User: The target is a bacterial protein encoded in hypervariable junctions of pilus gene clusters, and the binder is an antibody Fv.

Target: MKDVMIYKEYIGSVHYNTEDEIFYGKIEGINDSISYEGSSVSELKSAFEEAVEDYLELCNLNGKEPEKMYKGSFNVRITPELHKQAAQRALIAGKSLNQYVEEAIEKYSAKEQK

Starting design: VH: EVQLQQSGAELVRPGALVKLSCKASGFKFRYARIHWVKQRPEQGLELIGWIFPAFGEIIYDPKFQDKASITADTSSNTAYLQLSSLTSEDTAVYYCARQKRPSLVYWGQGTTLTVSS VL: DIKMTQSPSSMSASLGESVTITCKASRDIDGRLSWYQQKPWKSPKTLIYYSLRLKDGVPSRFSGSGSGQDYSLTISSLESDDTATYYCLQSFGNLFTFGSGTKLELK

Backbone model:
């Protein structure tokens, strides 16, 4: 199980480096490269939340809606075998490949909630 | 105080290989993105690529993928730029720069590389 | 790859005047633009980030504006120390791109 932080619907990764004794991470799912670090859990959480607030303020100042890059389209690279399986099963089920993949993602995501 | 101390000027022959260094102090080197930037004489700035040691990420501008190799040594807080198969087009000043959300804020002093036959 | 079209390539202006340098991105970069000043034989110095945020220690006569694809740097009340080359940098996504630069000389 991966540890993540969530703040205002943004997901932040959590890692620990034993040599430096530092927690660190980055905001996932946005085009911006935004990282944070802290010497304690409390510091890490504060750094993450501040990074999100900075991002939101930037978006506001420039009239941009946060998370615009989540338009429902993205590129993936999968094995040829998986590609074949998805295409064939979508065809048999009378679904587009896009519809099949969307349902697969939804189903897998529902499993993670359990 | 944040500092990026770059290695000294290099005079090399065409076809050679050179490794430039950028020693960091005053910040947590592993947790920062370090960029390499090229500036040919009387020309503008070009990004070569960057390294983010904490995540093991290295990204190159496609124009430099076959020319440049970026590495880092976190025990010495030093980033490296290796340039291969040198030609006169590689004669330039090379900068390292630290990214601090969202831009390149701290710059090294630059290393002059001269490729001369 | 995001192209930055910077103009003009060079300009001359008098002390005390106001000048404006522009950068146009090949796509919407949502304010992820910085401005740099570079003097001969020196490394670049950050003036403005997030298109409009003045870096600490930079005189307020420097200002940035713009959004979407179109951005400007304005230098008011020009001083002799402002003779330099100015660059924009887009920081949208993983690869940053510089503008071609603007050489500013004072008459």
């Amino acid at each position: 199980m991966k540890d993540v932080m969530i703040y205002k619907e943004y997901i932040g990764s959590v890692h620990y480096n034993t040599e430096d004794e530092i927690f660190y991470g980055k905001i996932e799912g946005i085009n911006d490269s935004i990282s944070y670090e802290g010497s304690s859990v409390s510091e890490l959480k504060s750094a993450f939340e501040e990074a999100v607030e900075d991002y939101l303020e930037l978006c506001n100042l420039n009239g941009k809606e946060p998370e615009k890059m989540y338009k429902g389209s993205f590129n993936v690279r999968i094995t040829p075998e998986l590609h074949k399986q998805a295409a064939q099963r979508a065809l048999i089920a009378g679904k587009s490949l896009n519809q099949y993949v969307e349902e697969a993602i939804e189903k897998y995501s529902a499993k993670e909630q359990k | 105080e944040v500092q990026l101390q770059q290695s000294g000027a290099e005079l090399v022959r065409p076809g050679a290989l050179v490794k430039l260094s950028c020693k960091a102090s005053g910040f947590k080197f592993r947790y920062a993105r370090i960029h390499w930037v090229k500036q040919r004489p009387e020309q503008g700035l070009e990004l070569i690529g960057w390294i983010f040691p904490a995540f093991g990420e290295i990204i190159y501008d496609p124009k430099f993928q076959d020319k440049a190799s970026i590495t880092a040594d976190t025990s010495s807080n030093t980033a490296y730029l290796q340039l291969s198969s040198l030609t006169s087009e590689d004669t330039a000043v090379y900068y390292c720069a630290r990214q601090k959300r969202p831009s390149l804020v701290y710059w090294g002093q630059g290393t002059t590389l001269t490729v001369s036959s | 790859d995001i192209k930055m079209t910077q103009s003009p390539s060079s300009m001359s202006a008098s002390l005390g005047e106001s000048v404006t340098i522009t950068c146009k991105a090949s796509r919407d970069i949502d304010g992820r633009l910085s401005w740099y000043q570079q003097k001969p034989w020196k490394s670049p110095k950050t003036l403005i980030y997030y298109s409009l945020r003045l870096k600490d220690g930079v005189p307020s006569r420097f200002s940035g504006s713009g959004s979407g694809q179109d951005y400007s740097l304005t230098i008011s009340s020009l001083e002799s120390d402002d003779t330099a080359t100015y660059y924009c940098l887009q920081s949208f996504g993983n690869l940053f791109t510089f503008g071609s630069g603007t050489k500013l000389e004072l008459k």

Where do they meet?

Advisor: The heavy chain covers the target's strands around Y24 and K26 and the acidic E19–D20 loop, and reaches helical D54. The light chain faces target D32, the helix bearing E57, L58 and N62, and K64 beyond it. Numbering is sequential along each chain. All structures and binding effects here are computed, and none has been tested experimentally.

User: Is light-chain R53H likely to make the binder stickier?

Advisor: No, likely less sticky. In CDR-L2, R53 forms a salt bridge with target E57. Histidine is shorter and mostly neutral, so it probably cannot replace that pairing, and the pose becomes uncertain.

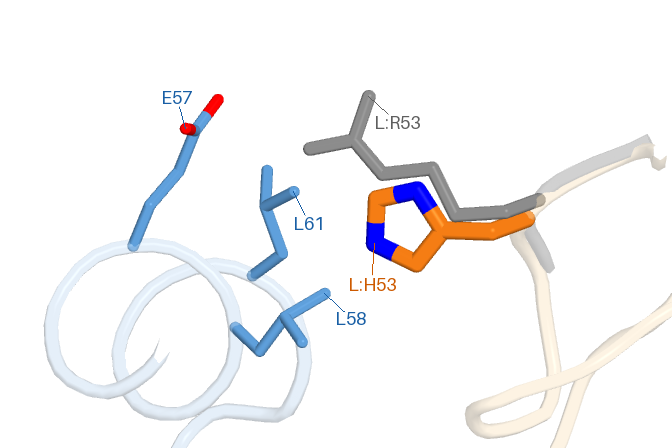
Light-chain R53H near target E57, L58 and L61, with the old side chain gray, the new one orange and target residues blue. Throughout, dashed lines are the polar contacts of just the one model drawn; only those that persist from model to model count as bonds in the text.

User: Characterise the binding outcome of light-chain D30V.

Advisor: Impaired binding is predicted. D30, in CDR-L1, rests against target K64. Valine removes a negative charge beside that lysine, which may explain why the complex is no longer placed reliably.

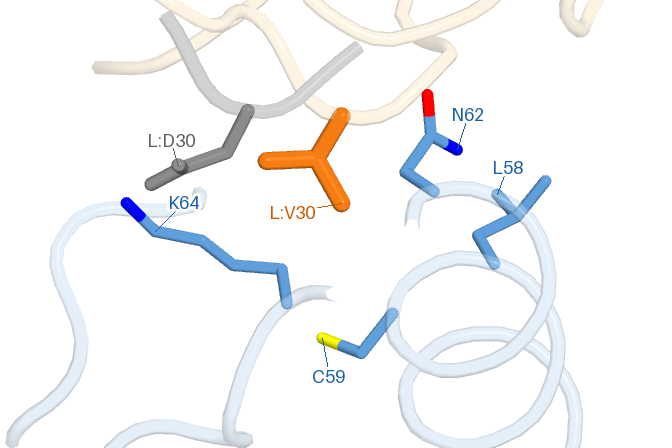
Light-chain D30V near target N62 and K64.

User: Claim: heavy-chain Q99L + light-chain S51N binds better than the parent. Agree or disagree?

Advisor: Agree, it is predicted to bind better, and becomes the parent. In CDR-H3, Q99 only grazes target S33, and leucine makes no lasting contact. N51 keeps serine's hydrogen bond to target N62. Light-chain Y50 adds a backbone hydrogen bond to N62, while light-chain R32 leaves target L58. Neither change can be credited alone.

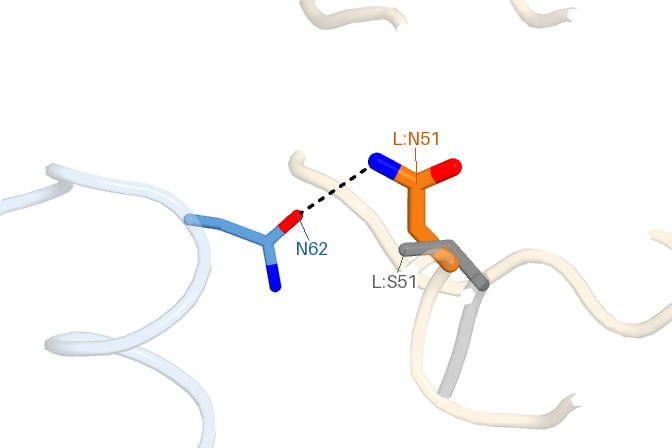
Light-chain S51N beside target N62.

User: Could heavy-chain F55L + E57D cost the binder some grip?

Advisor: Yes, the predicted grip loosens greatly, leaving no dependable pose. In the parent's CDR-H2, F55 lies across target Y24, G25 and K26, and E57 pairs with K26. Both replacements are shorter and may fall short of that strand.

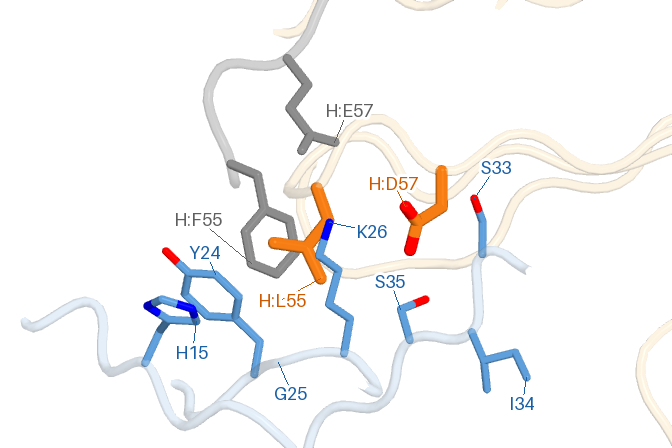
Heavy-chain F55L + E57D near target Y24, G25 and K26.

User: Would heavy-chain A54M be a gain or a loss?

Advisor: A large predicted loss. A54 sits against target Y24. The variant's placement is uncertain, but methionine plausibly crowds a spot that fits a methyl group.

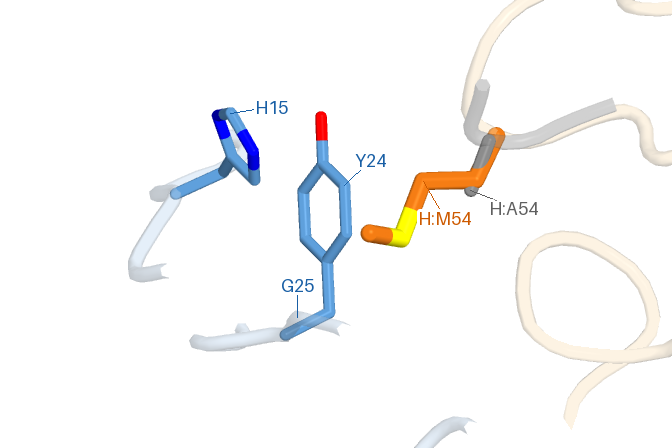
Heavy-chain A54M, overlaid on the parent's pose, near target H15 and Y24.

User: Is heavy-chain R30Y + F52Q likely to make it stickier?

Advisor: No, likely far less sticky, with no settled pose. R30, in CDR-H1, touches target N17 and forms salt bridges with E19 and D20, while F52 leans on target S35. Losing the charge or the ring could be responsible.

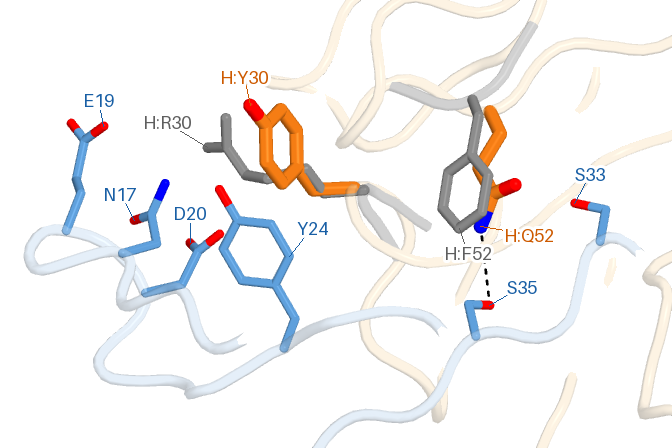
Heavy-chain R30Y + F52Q near target E19, D20 and S35.

User: How does binding fare with heavy-chain A54P + light-chain D30T?

Advisor: It is predicted to be severely impaired, and the docking is unclear. Proline may distort the loop against target Y24, while threonine removes the charge beside target K64.

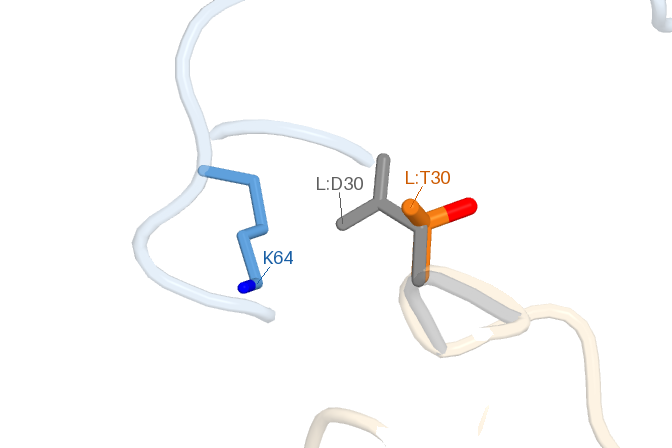
Light-chain D30T, overlaid on the parent's pose, near target K64.

User: Claim: heavy-chain F52I + light-chain R32S beats the parent. Agree?

Advisor: Disagree; it is expected to bind far worse, with no reliable placement. Serine cannot reproduce R32's salt bridge with target D32, and isoleucine replaces the flat ring against target S35. Either could matter.

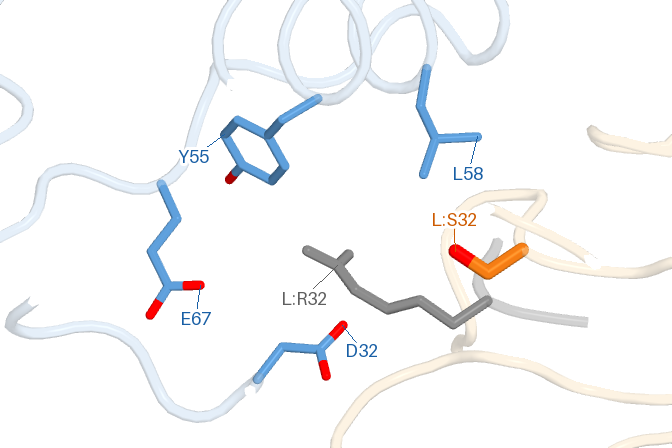
Light-chain R32S near target D32 and E67.

User: Could heavy-chain E57K + light-chain D30S weaken the grip?

Advisor: Yes, the modelled grip loosens sharply and the pose is doubtful. Both changes remove an acid facing a target lysine, K26 and K64 respectively, and the new lysine may repel K26.

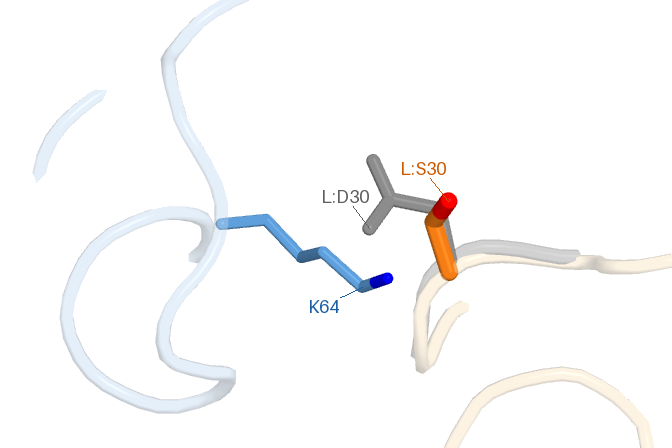
Light-chain D30S, overlaid on the parent's pose, near target K64.

User: Is light-chain D30L a gain or a loss?

Advisor: A large predicted loss, again without a trustworthy pose. Leucine is roughly aspartate's shape but uncharged. Together with valine, it suggests that target K64 prefers an acidic neighbor to a greasy one.

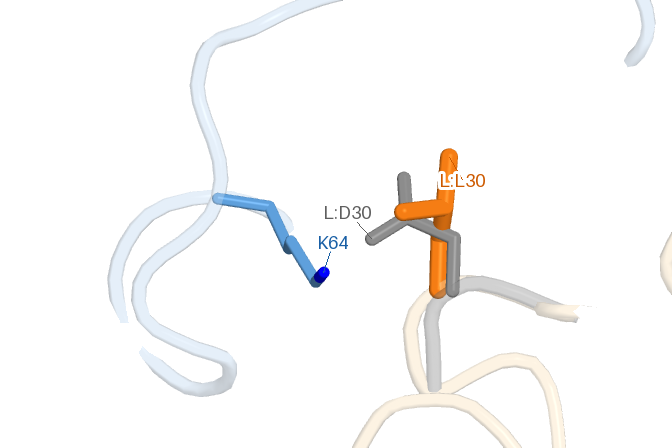
Light-chain D30L, overlaid on the parent's pose, near target K64.

User: Is heavy-chain R33E + R101K likely to be stickier?

Advisor: No, likely less sticky. E33 keeps the hydrogen bond to target S33. In CDR-H3, R101 lies against target I34 and A51 and pairs with D54, whereas lysine touches only S33. Positive charge alone apparently does not preserve that bridge, though R33E may share the blame.

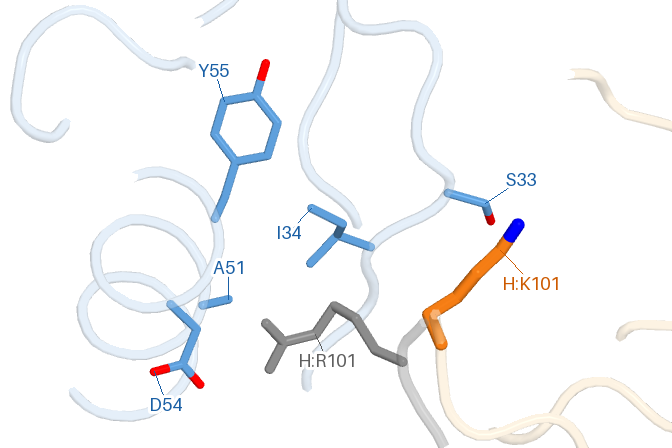
Heavy-chain R101K near target S33, I34, A51 and D54.

User: Characterise the outcome of heavy-chain Y31N.

Advisor: Greatly impaired binding is predicted, and the pose is unresolved. Y31 hydrogen-bonds to target D20 and nestles among I22, Y24 and E37. Asparagine is probably too small to fill that space.

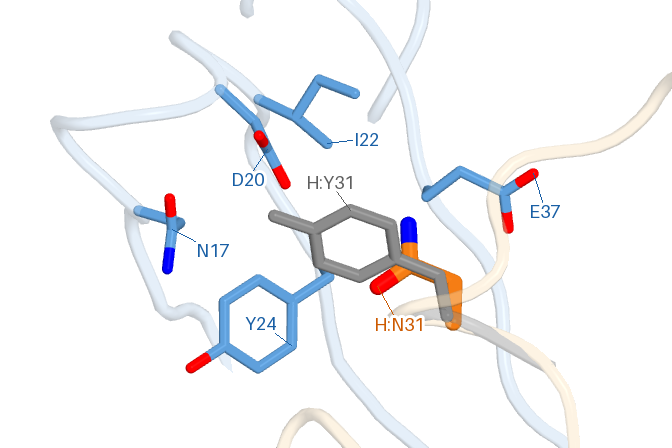
Heavy-chain Y31N, overlaid on the parent's pose, near target D20, I22, Y24 and E37.

User: Claim: heavy-chain A54Y + F55L improves on the parent. Agree?

Advisor: Disagree; it is predicted to bind far worse, with uncertain docking. Tyrosine may crowd target Y24, as methionine seems to at this position, while leucine may cover target Y24–K26 poorly. F55L never appears alone, so its share is unknown.

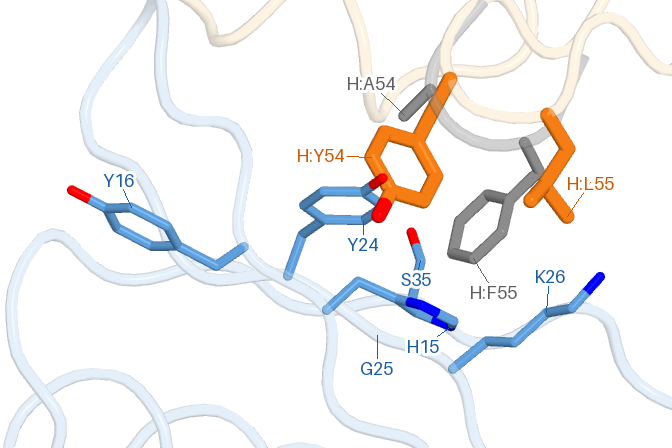
Heavy-chain A54Y + F55L, overlaid on the parent's pose, near target Y24, G25 and K26.

User: Could heavy-chain K28E + R101S cost some grip?

Advisor: Yes, the predicted grip loosens. Glutamate only brushes target I22, where K28 rested. S101 touches target I34 and hydrogen-bonds to the S33 backbone, but gives up A51 and the D54 salt bridge. Heavy-chain Y31 also loses contact with target E37, and light-chain Y50's new contacts with target C59 and N62 apparently do not compensate.

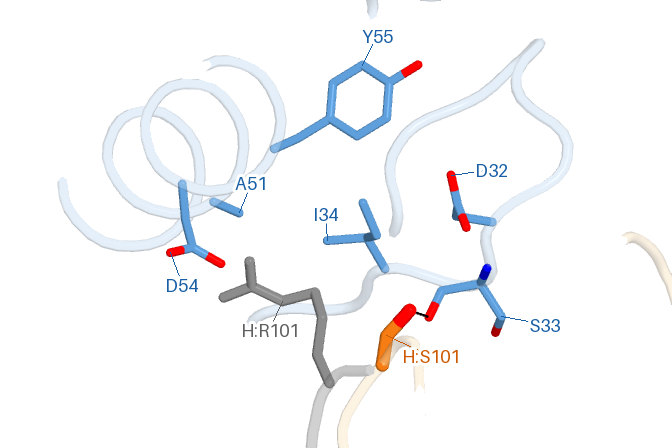
Heavy-chain R101S near target S33, I34 and D54.

User: Would heavy-chain F55M + light-chain G31F be a gain or a loss?

Advisor: A large predicted gain, giving a new parent. M55 still covers target Y24–K26, so a ring is not essential there. Where glycine hardly reached target N62, F31 presses against N62 and K64. Light-chain D30 gains a backbone hydrogen bond to K64, although heavy-chain F52 leaves target S35. The added surface from F31 may help, but the changes are not separated.

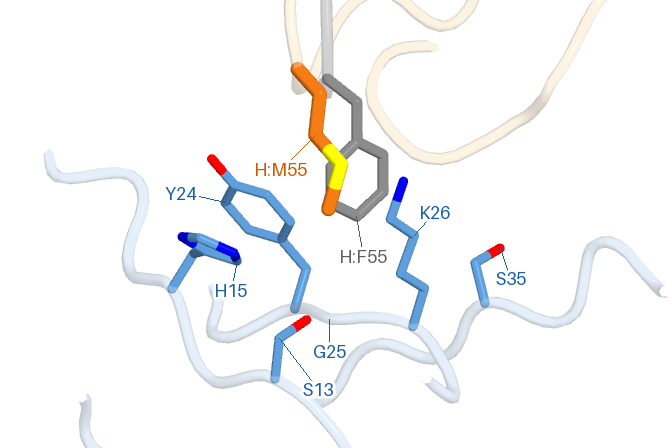
Heavy-chain F55M near target Y24, G25 and K26.

User: Is heavy-chain Y31R + light-chain R32K likely to be stickier?

Advisor: No, likely much less sticky. Arginine retains only target Y24 from tyrosine's contacts, losing the D20 hydrogen bond. Lysine keeps the salt bridge to target D32 but loses the parent's bridge to E67. Heavy-chain hydrogen bonds to target S33 and Y24 also vanish, suggesting wider loosening.

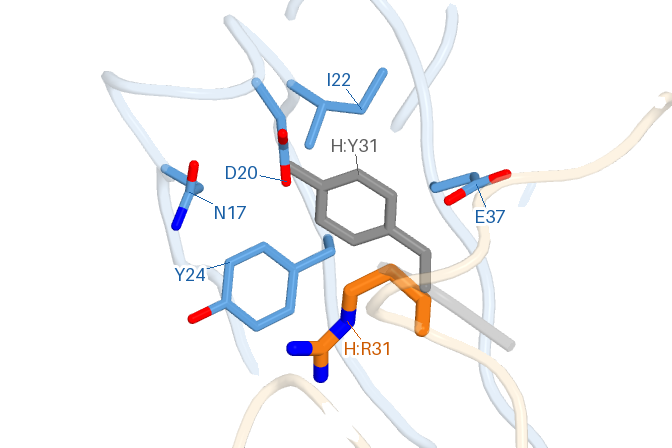
Heavy-chain Y31R near target D20, I22 and Y24.

User: Characterise the outcome of heavy-chain P102F.

Advisor: Improved binding is predicted, and the change is kept. Proline, in CDR-H3, touches only target L58, while phenylalanine also reaches D32, I34 and Y55. The ring probably fills a largely hydrophobic patch between loop and helix. Heavy-chain F52 regains target S35, while R101 gives up I34.

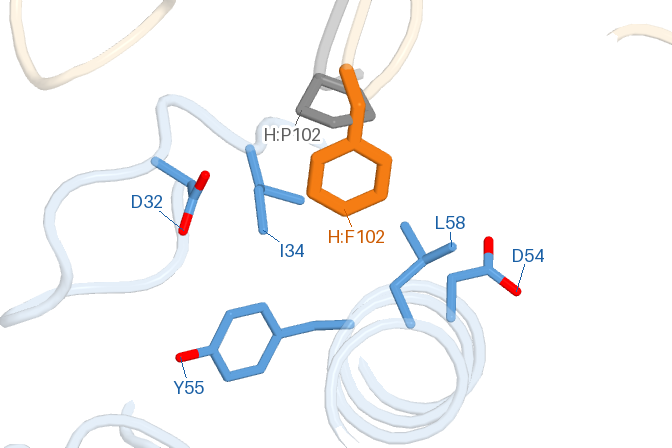
Heavy-chain P102F near target D32, I34, Y55 and L58.

User: Which design is best overall?

Advisor: The one carrying heavy-chain F55M + Q99L + P102F and light-chain G31F + S51N. It is predicted to bind far better than the start, with a confidently modelled interface.

Final design: VH: EVQLQQSGAELVRPGALVKLSCKASGFKFRYARIHWVKQRPEQGLELIGWIFPAMGEIIYDPKFQDKASITADTSSNTAYLQLSSLTSEDTAVYYCARLKRFSLVYWGQGTTLTVSS VL: DIKMTQSPSSMSASLGESVTITCKASRDIDFRLSWYQQKPWKSPKTLIYYNLRLKDGVPSRFSGSGSGQDYSLTISSLESDDTATYYCLQSFGNLFTFGSGTKLELK

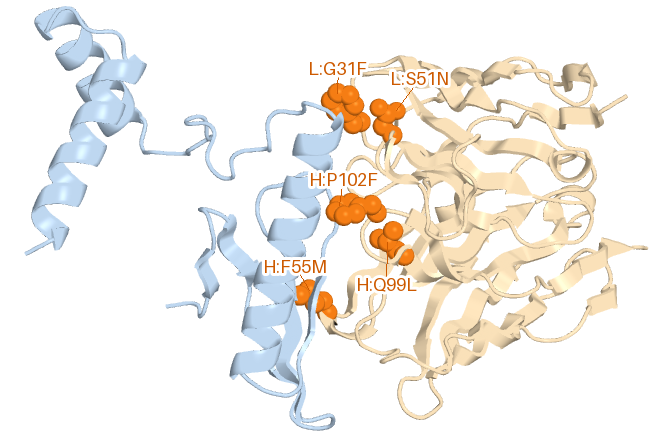
The final complex, with the target pale blue, the binder pale orange and changed side chains as orange spheres.

User: What does this target want from a binder?

Advisor: The predictions favor matched charges around well-fitted hydrophobic contacts. Single changes support an acid at light-chain 30 for target K64, arginine at light-chain 53 for target E57, tyrosine at heavy-chain 31, a small residue at heavy-chain 54, and phenylalanine at heavy-chain 102.

Paired changes give weaker support for heavy-chain R30, E57 and R101, facing target E19/D20, K26 and D54 respectively, and for light-chain R32 facing target D32 and E67. They also favor keeping heavy-chain F52, and combining heavy-chain M55 with light-chain F31.

The predictions discourage removing those charges, assuming lysine can stand in for arginine, shrinking heavy-chain Y31, or crowding target Y24.